Mutating a minibinder against a probable molybdenum cofactor guanylyltransferase

The surface this binder covers is made mostly of loops, with neighbouring helices and strands at its edges, and it mixes arginines and lysines with a patch of leucine, isoleucine and proline. It belongs to a probable molybdenum cofactor guanylyltransferase from Leeuwenhoekiella, possibly just one domain of that protein. All structures and binding effects here are computational predictions, with no experimental measurements behind them.

Target sequence: MTETLKNNIPAYILCGGRSLRMGQDKGLVTLQKGEFITHIISTLKPITDSIVLITENEEYSRFGLPVIQDVYPEKGPLGGIHAALQHTEESQILVFSCDIPLLKSYVIRELIRFKNSADIVFAKTEKRWHPLIGIYPKGLLSEVEENLNQNKLRLIDFIKEHKYKAVNFIDDAAFTNINTPEILARVEKNLV

Starting binder, 64 residues: DEELQDLLEFFRYYAGPEYYDRAERLYDAGYENGDPDAAIEAMERLIEDSPDNLAASYAEYQSQ

In silico complex, binder last:
Amino acid sequence: MTETLKNNIPAYILCGGRSLRMGQDKGLVTLQKGEFITHIISTLKPITDSIVLITENEEYSRFGLPVIQDVYPEKGPLGGIHAALQHTEESQILVFSCDIPLLKSYVIRELIRFKNSADIVFAKTEKRWHPLIGIYPKGLLSEVEENLNQNKLRLIDFIKEHKYKAVNFIDDAAFTNINTPEILARVEKNLV
Amino acid sequence: DEELQDLLEFFRYYAGPEYYDRAERLYDAGYENGDPDAAIEAMERLIEDSPDNLAASYAEYQSQ
């Protein structure tokens, strides 16, 4: 019954650095004793041996992981998903944004349990969908490219045009996107 | 601030990167001026003034 989840599902972290009032690249913001990206990498390591960073920021090279860039720059999260699907040799990939440092390994393991339930599988909470905590199929690479070429960049619209499964999670705190200083301060206060 | 976060996530996934970039600039202006309510109002106007079905997408997003 129990099996290792460390096999052929590579993980891609979208480290696209939009400059919010965080004062730096979101993945390099410190939460307690580590940068966001370090927290996410630590959560992924027990699950997969293949972790790749998608970013144009050379600072990420210091984490000792492969770094790739978008082929279609400035096209939002669909551009990052495209880069990951083009890079992978596997049939499915895990995709994560870099502003979810509270993410827990059980969430990822649960998503993997559902990996064959649809073409696109991602997390949701009672509050919202989290499409950048999910599993995307390499088989959609050409359709992603078609959308990028037509400037059809709304990720939710893309998801809805395919078979998808939104896997429900109750743990709202694990899914906090920390993309403002006010949220960062609140999260740090609550972790004490 | 939670309402502002919800708007940013809506723009991020439902509106596409052009509108998300505009929403982030509205957020940054409100943050710099100490007026998050003005940022929220501006983002809501951006949704309402959109030439496509963004308002319908927002209503759907809020009903989840």
């Amino acid at each position: 019954m129990t099996e290792t989840l460390k096999n052929n599902i590579p993980a891609y972290i979208l480290c696209g650095g939009r400059s919010l009032r965080m004062g730096q690249d979101k993945g390099l913001v410190t939460l307690q004793k580590g940068e966001f990206i370090t927290h996410i990498i630590s959560t992924l390591k027990p699950i997969t041996d293949s972790i790749v960073l998608i970013t144009e920021n050379e600072e990420y090279s210091r984490f000792g992981l492969p770094v790739i860039q978008d082929v279609y720059p400035e096209k939002g999260p669909l551009g990052g998903i495209h880069a990951a699907l083009q890079h992978t040799e596997e049939s499915q990939i895990l995709v994560f944004s870099c502003d979810i440092p509270l993410l827990k390994s059980y969430v990822i393991r649960e998503l993997i349990r559902f990996k064959n339930s649809a073409d696109i599988v991602f997390a949701k909470t009672e509050k919202r969908w989290h499409p950048l905590i999910g599993i995307y199929p390499k088989g959609l690479l050409s359709e992603v490219e078609e959308n990028l070429n037509q400037n059809k960049l709304r990720l939710i619209d893309f998801i809805k045009e395919h078979k998808y499964k939104a896997v429900n999670f109750i743990d709202d705190a694990a899914f906090t996107n920390i993309n403002t200083p006010e949220i960062l301060a609140r999260v740090e206060k609550n972790l004490v | 601030d939670e309402e502002l976060q919800d708007l940013l996530e809506f723009f991020r996934y439902y509106a596409g990167p052009e509108y998300y970039d505009r929403a982030e600039r509205l957020y940054d202006a409100g943050y710099e001026n100490g007026d998050p309510d003005a940022a929220i109002e501006a983002m809501e106007r951006l949704i309402e003034d959109s030439p496509d079905n963004l308002a319908a997408s927002y209503a759907e997003y809020q009903s989840q």

The binder lays its first helix across this surface, with its second and fourth helices making contacts on the flanks. Each step mutates the best design so far and is compared with it. Mutations are always in the binder, and target residues are labelled as such.

Step 1 is Glu24Arg, and predicted binding is greatly reduced. Glu24, in helix 2, only grazes target Lys26, and the arginine variant cannot be placed reliably on the target. Putting a positive charge beside that lysine is a plausible cause.

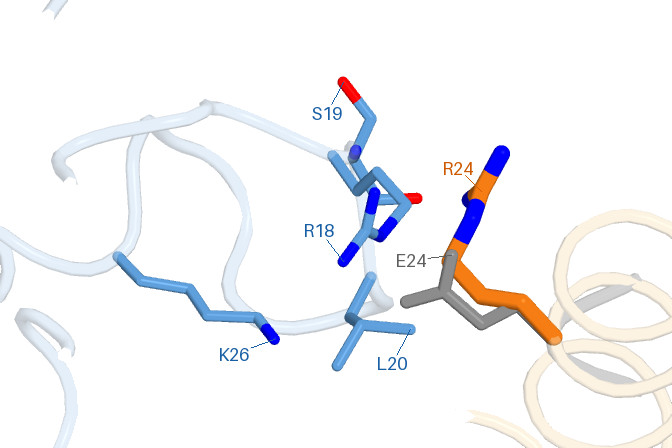
Glu24Arg overlaid on the earlier pose near target Arg18, Ser19, Leu20 and Lys26, with the old side chain gray, the new one orange and target residues blue. These views use one predicted model apiece and draw its polar contacts as dashes; the description keeps to bonds found in a majority of the models.

Step 2 tries Tyr13Trp, which makes predicted affinity much lower. Tyr13 rests against target Pro131, Leu132, Leu155 and Ile156, while its backbone hydrogen bonds to the backbone of the last two. Tryptophan yields no dependable binding arrangement. Its larger ring system may crowd this patch and pull the backbones apart.

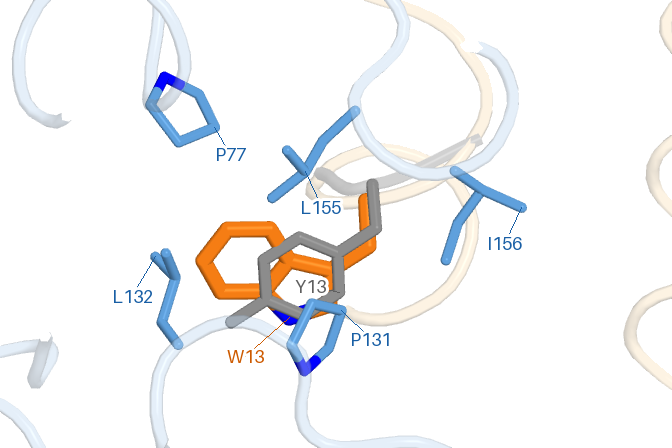
Tyr13Trp overlaid on the earlier pose among target Pro131, Leu132, Leu155 and Ile156.

With Arg12His in step 3, predicted binding is far weaker. Arg12 forms a salt bridge with target Asp99, which the shorter, mostly neutral histidine is unlikely to keep. The variant's position on the target is uncertain, so I can only infer that histidine offers too little in exchange.

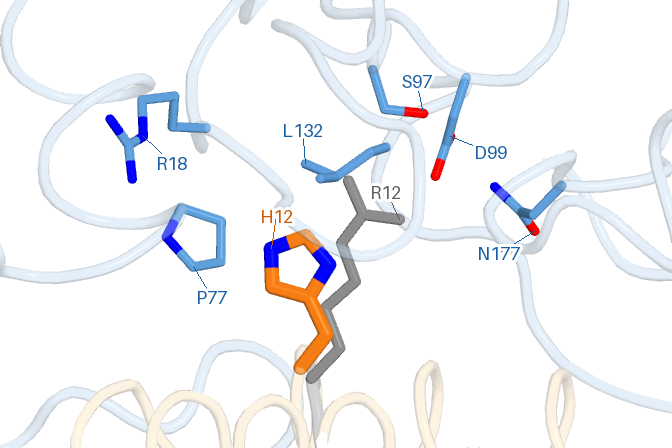
Arg12His with target Arg18, Pro77, Asp99 and Leu132.

Step 4 combines Gln5Ser and Asp28Tyr, and predicted binding is sharply reduced. Gln5 hydrogen bonds to the backbone of target Asn177 and leans on target Ile183, while Asp28 lies against target Arg21. Serine may be too short, or tyrosine too bulky, but no reliable complex emerges and the two effects cannot be separated.

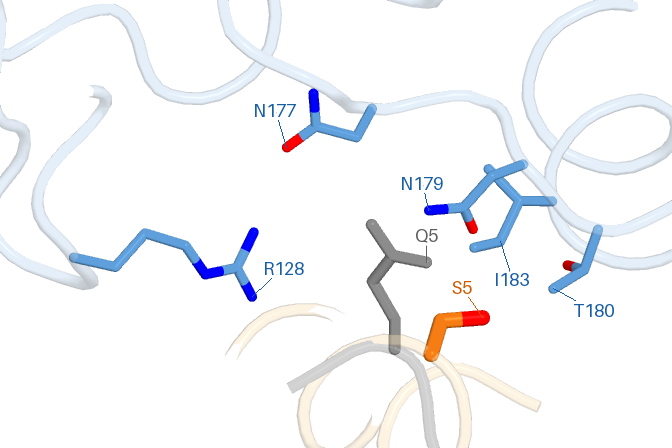
Gln5Ser overlaid on the earlier pose near target Asn177, Asn179, Thr180 and Ile183.

In step 5, Arg12Tyr gives higher predicted affinity. The salt bridge to target Asp99 goes, and the ring settles against target Pro77 and Leu132. Elsewhere, Gln5 gains a hydrogen bond to the backbone of target Asn179, Glu2 pairs with target Arg186, and Leu8 meets target Arg21. Glu9 loses its hydrogen bond to target Asn179 but also its unfavourable closeness to target Asp99. Covering nonpolar surface seems worth more here than the charge pair, perhaps with a reach that histidine lacks. Tyr12 is carried forward.

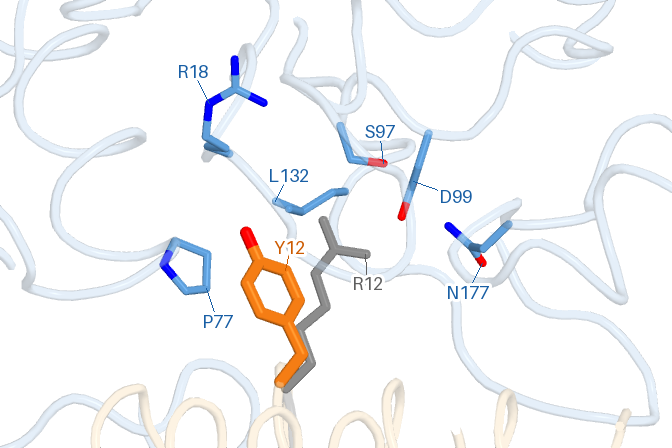
Arg12Tyr with target Arg18, Pro77, Asp99 and Leu132.

Step 6 pairs Glu9Thr with Tyr12Lys, and predicted binding is much weaker. Glu9 has a salt bridge to target Arg128 and lies against target Asn177, while Tyr12 covers target Pro77 and Leu132. The variant gives up both the acid and the ring and has no trustworthy placement. Either loss could be responsible.

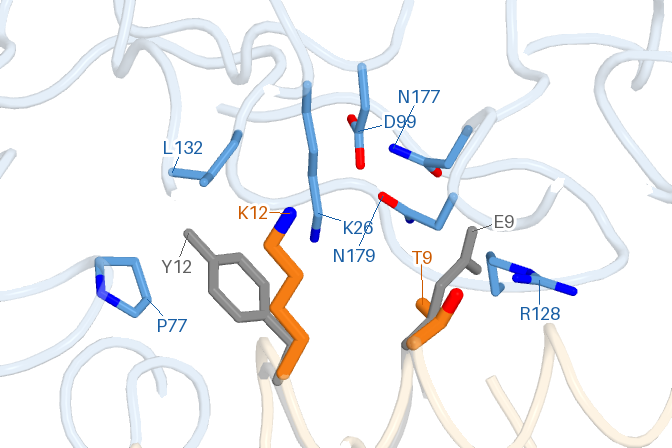
Glu9Thr and Tyr12Lys overlaid on the earlier pose near target Pro77, Asp99, Arg128, Leu132 and Asn177.

Leu54Met, in step 7, lowers predicted affinity. Both side chains only brush target Arg154 from helix 4. Asp52 gains a salt bridge to that arginine, while Gln5 loses its hydrogen bond to the backbone of target Asn179. That distant loss may matter, but the local contacts do not explain the result.

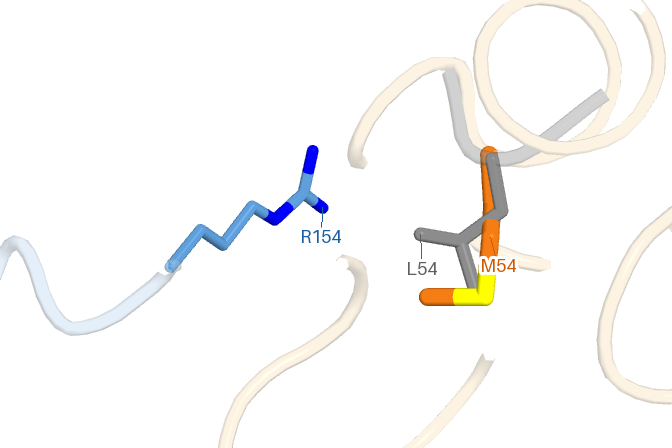
Leu54Met beside target Arg154.

Step 8 makes Gln5Asp, and predicted binding is greatly reduced. Gln5 bonds to the backbone of target Asn177 and Asn179 and sits against target Asn179 and Ile183. With aspartate, no convincing complex is found. An amide can donate hydrogen bonds to backbone carbonyls and a carboxylate cannot, which is a likely explanation.

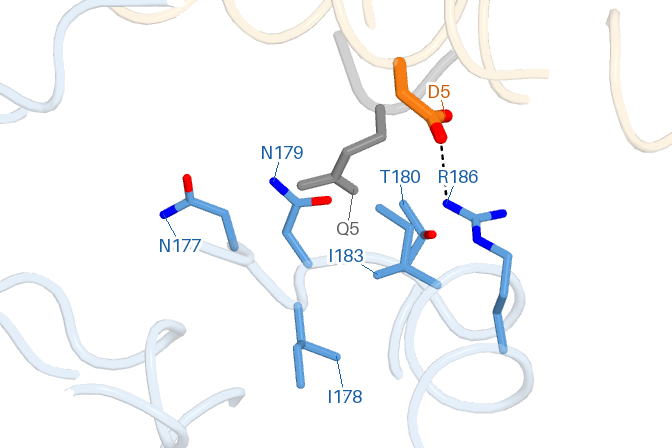
Gln5Asp with target Asn177, Asn179, Thr180 and Ile183.

For Tyr12Met with Tyr31Ile in step 9, predicted affinity is far lower. Met12 keeps the contact with target Pro77 but loses target Leu132. Position 31 trades a glancing contact with target Pro181 for one with target Glu182, and Gln5 loses its bond to the backbone of target Asn179. Poorer coverage at position 12 would fit the earlier steps, although Ile31 may share the blame.

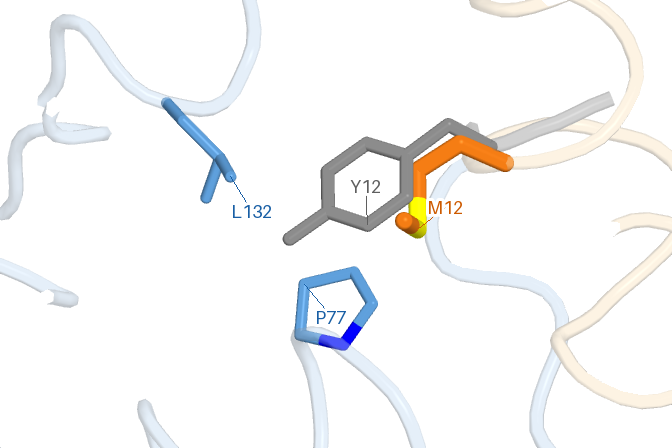
Tyr12Met with target Pro77 and Leu132.

Step 10 brings in Asp1Ser and Gln5Phe, and predicted binding is much weaker. Asp1 has only marginal contact with target Glu182 and Ile183, whereas Gln5 bonds to the target backbone at Asn177 and Asn179. The variant cannot be positioned with confidence. I suspect the phenylalanine, whose ring cannot make those bonds, but it is not tested alone.

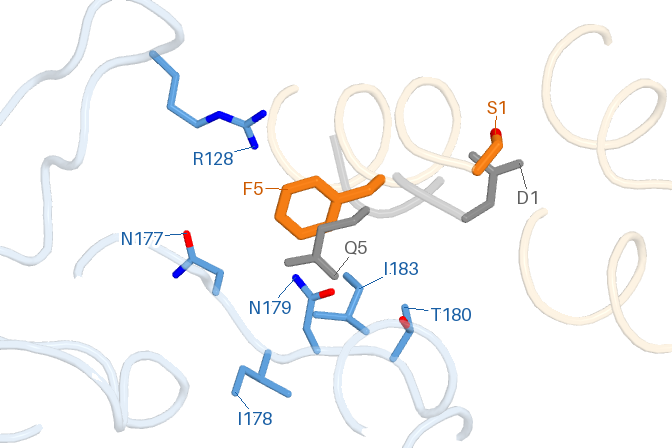
Asp1Ser and Gln5Phe with target Asn177, Asn179, Thr180 and Ile183.

Gln5Asn follows in step 11, and predicted binding is improved. Asparagine keeps the hydrogen bonds to the backbone of target Asn177 and Asn179 and adds one to the backbone of target Thr180. It also nestles against that threonine while staying in touch with target Asn179 and Ile183. The shorter amide seems to fit this loop more closely. Aspartate is nearly the same shape, so the contrast with step 8 points to the neutral, hydrogen-donating group. Asn5 is kept.

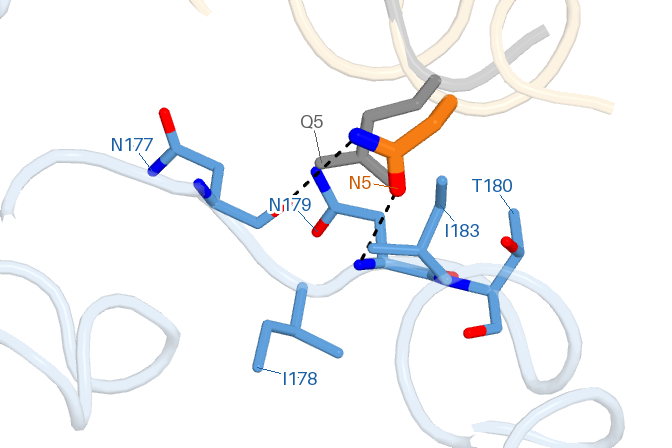
Gln5Asn with target Asn177, Asn179, Thr180 and Ile183.

Step 12 tests Glu2Arg, and predicted binding is essentially unchanged. A salt bridge to target Arg186 becomes a close approach of like charges. That sounds costly, but side chains near the end of a chain can often move and stay solvated, which may soften the effect. Glu2 stays.

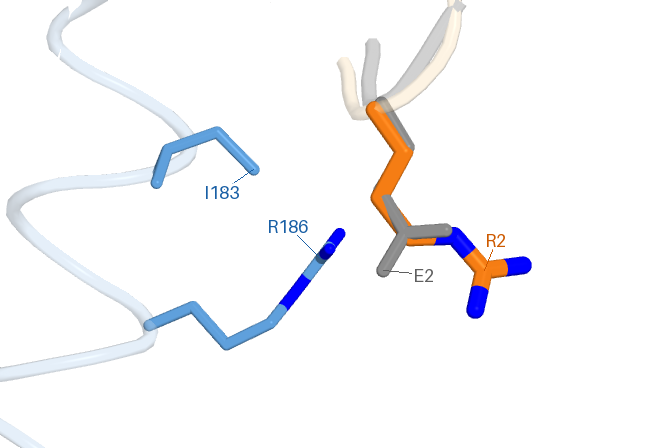
Glu2Arg with target Ile183 and Arg186.

In step 13, Tyr27Arg and Tyr61Phe together raise predicted affinity. Tyr27 lies against target Arg21 and Thr180, whereas Arg27 hydrogen bonds to the backbone of target Ser19 and Asn179, despite coming close to target Arg18. Phe61 keeps the ring contact with target Arg128 and loses the hydrogen bond to it.

The surroundings shift too. Leu8, Tyr20 and Glu24 give up contacts with target Arg21, while Leu4 meets target Thr180, Leu8 meets target Asn179, and Glu24 bonds to the backbone of target Arg18. Arginine bridging two target loops is an appealing explanation, but neither mutation is isolated. Both are carried forward.

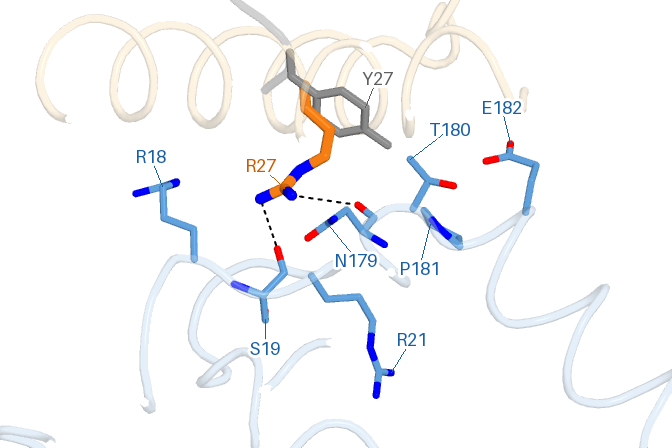
Tyr27Arg with target Arg18, Ser19, Arg21, Asn179 and Thr180.

Step 14 is Ala55Glu, which leaves predicted affinity about the same. Neither residue makes lasting contact with the target from this spot in helix 4. Glu2 picks up a salt bridge to target Lys127 with no clear benefit, and Ala55 is retained.

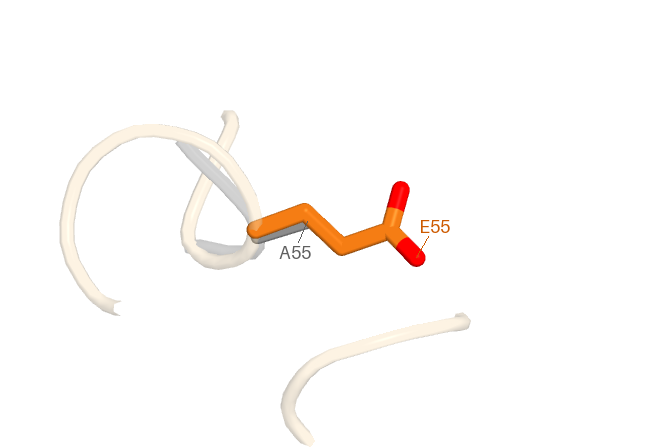
Ala55Glu, with no target residue close enough to be drawn.

With Glu24Tyr in step 15, predicted binding is weaker. Position 24 still bonds to the backbone of target Arg18 but no longer nestles against that residue. Tyr13 also loses its side-chain contact with target Ile156, and Ala15 its backbone bond to target Arg154, although Arg27 moves clear of target Arg18. As in step 1, an acid appears to suit this positively charged neighbourhood better.

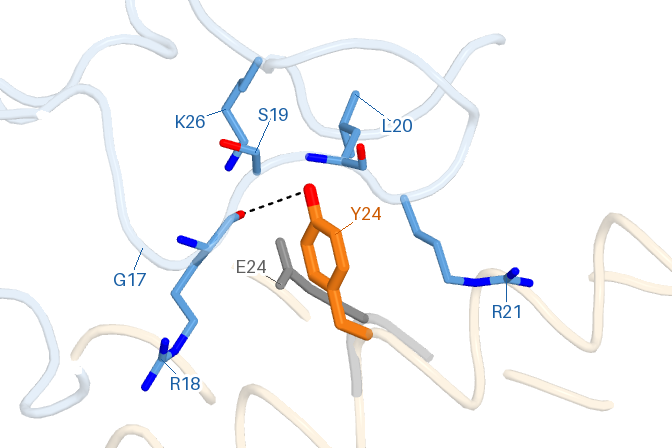
Glu24Tyr with target Arg18, Ser19, Arg21 and Lys26.

Step 16 combines Ala15Tyr and Glu24Trp, and predicted affinity is much lower. Ala15 bonds through its backbone to target Arg154, and Glu24 engages target Arg18. With large rings at both sites, the binder finds no well-defined position. Crowding at either site or the loss of the acid could account for this.

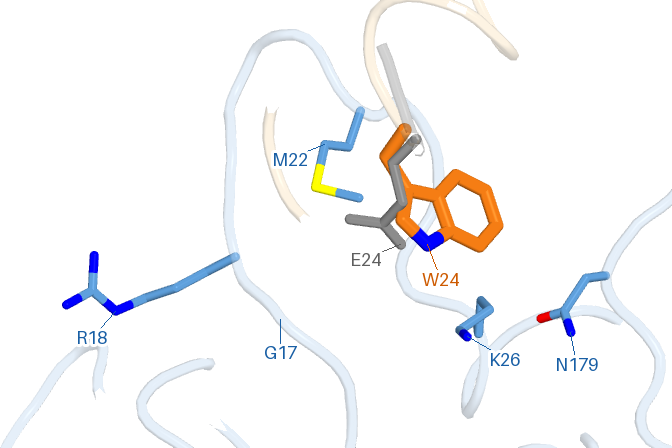
Glu24Trp with target Gly17, Arg18, Met22, Lys26 and Asn179.

Step 17 makes Tyr13Leu and Gln64Phe, and predicted binding is stronger. Leu13 preserves the contacts with target Pro131, Leu132 and Ile156 and the backbone bonds to target Leu155 and Ile156, so this patch does not seem to need a ring. Gln64 only skims target Glu126, while Phe64 lies against target Lys127, Arg128 and Trp129.

Elsewhere, the Asn5 backbone bonds to target Asn179, and Glu9 gains a salt bridge to target Arg18 while moving near target Asp99 again. Tyr20 loses its hydrogen bond to target Lys26, Glu24 loses its bond to the backbone of target Arg18, and Arg27 moves away from that arginine. The new surface covered by Phe64 may drive the gain, but a better fit of Leu13 could too. Both are kept.

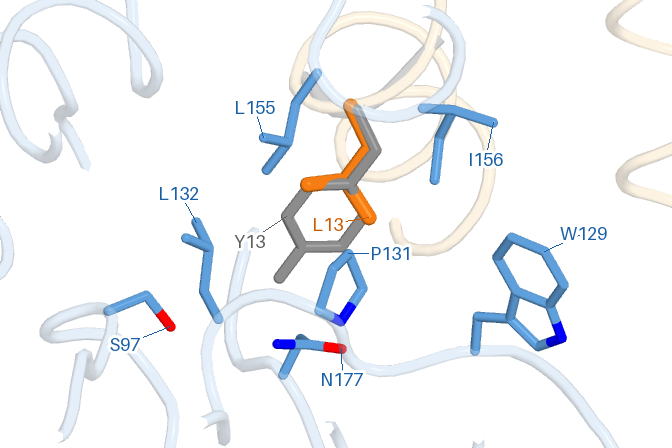
Tyr13Leu with target Pro131, Leu132, Leu155 and Ile156.

In step 18, Leu4Ala reduces predicted binding. Leu4 sits against target Thr180, which alanine hardly reaches. The Asn5 backbone bond to target Asn179, the Asp6 contact with target Arg128 and the Glu9 salt bridge to target Arg18 all go, although Tyr20 regains its bond to target Lys26. Leucine probably helps seat the start of helix 1, and it stays.

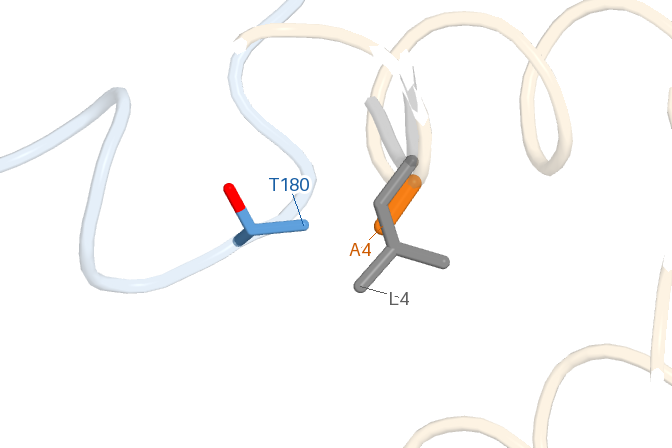
Leu4Ala beside target Thr180.

The best design overall comes from step 17 and carries Gln5Asn, Arg12Tyr, Tyr13Leu, Tyr27Arg, Tyr61Phe and Gln64Phe. Its predicted binding is far stronger than that of the starting binder, and its interface is modelled with confidence.

Final sequence: DEELNDLLEFFYLYAGPEYYDRAERLRDAGYENGDPDAAIEAMERLIEDSPDNLAASYAEFQSF

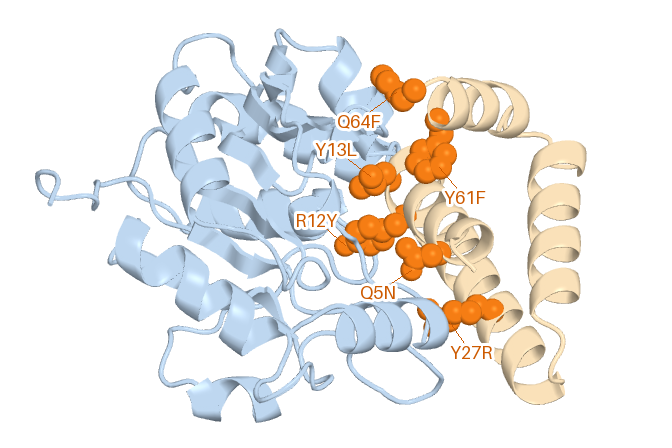
The final complex, with the target pale blue, the binder pale orange and side chains that differ from the start as orange spheres.

For this target, the predictions favor an interface built on helix 1. Position 5 wants a short neutral amide that bonds to the target backbone at Asn177, Asn179 and Thr180, with a leucine beside it at position 4. Position 12 does best with tyrosine spanning target Pro77 and Leu132. Position 13 suits leucine or tyrosine, covering target Pro131, Leu132 and Ile156 while leaving its backbone bonds intact.

Around that core, the predictions favor glutamate at position 24, near target Arg18 and Ser19. The best design also has Arg27 bonding to target loop backbones, Phe61 and Phe64 against target Arg128 and its neighbours, and Asp6 and Glu9 paired with positive target side chains, though none of these is tested alone.

The clearest things to avoid are aspartate at position 5, histidine at 12, tryptophan at 13, and arginine or tyrosine at 24. Trimming Leu4 to alanine or changing Leu54 to methionine also lowers predicted affinity. The charge changes at positions 2 and 55 make little difference, so a salt bridge at the edge is a poor guide to predicted binding here.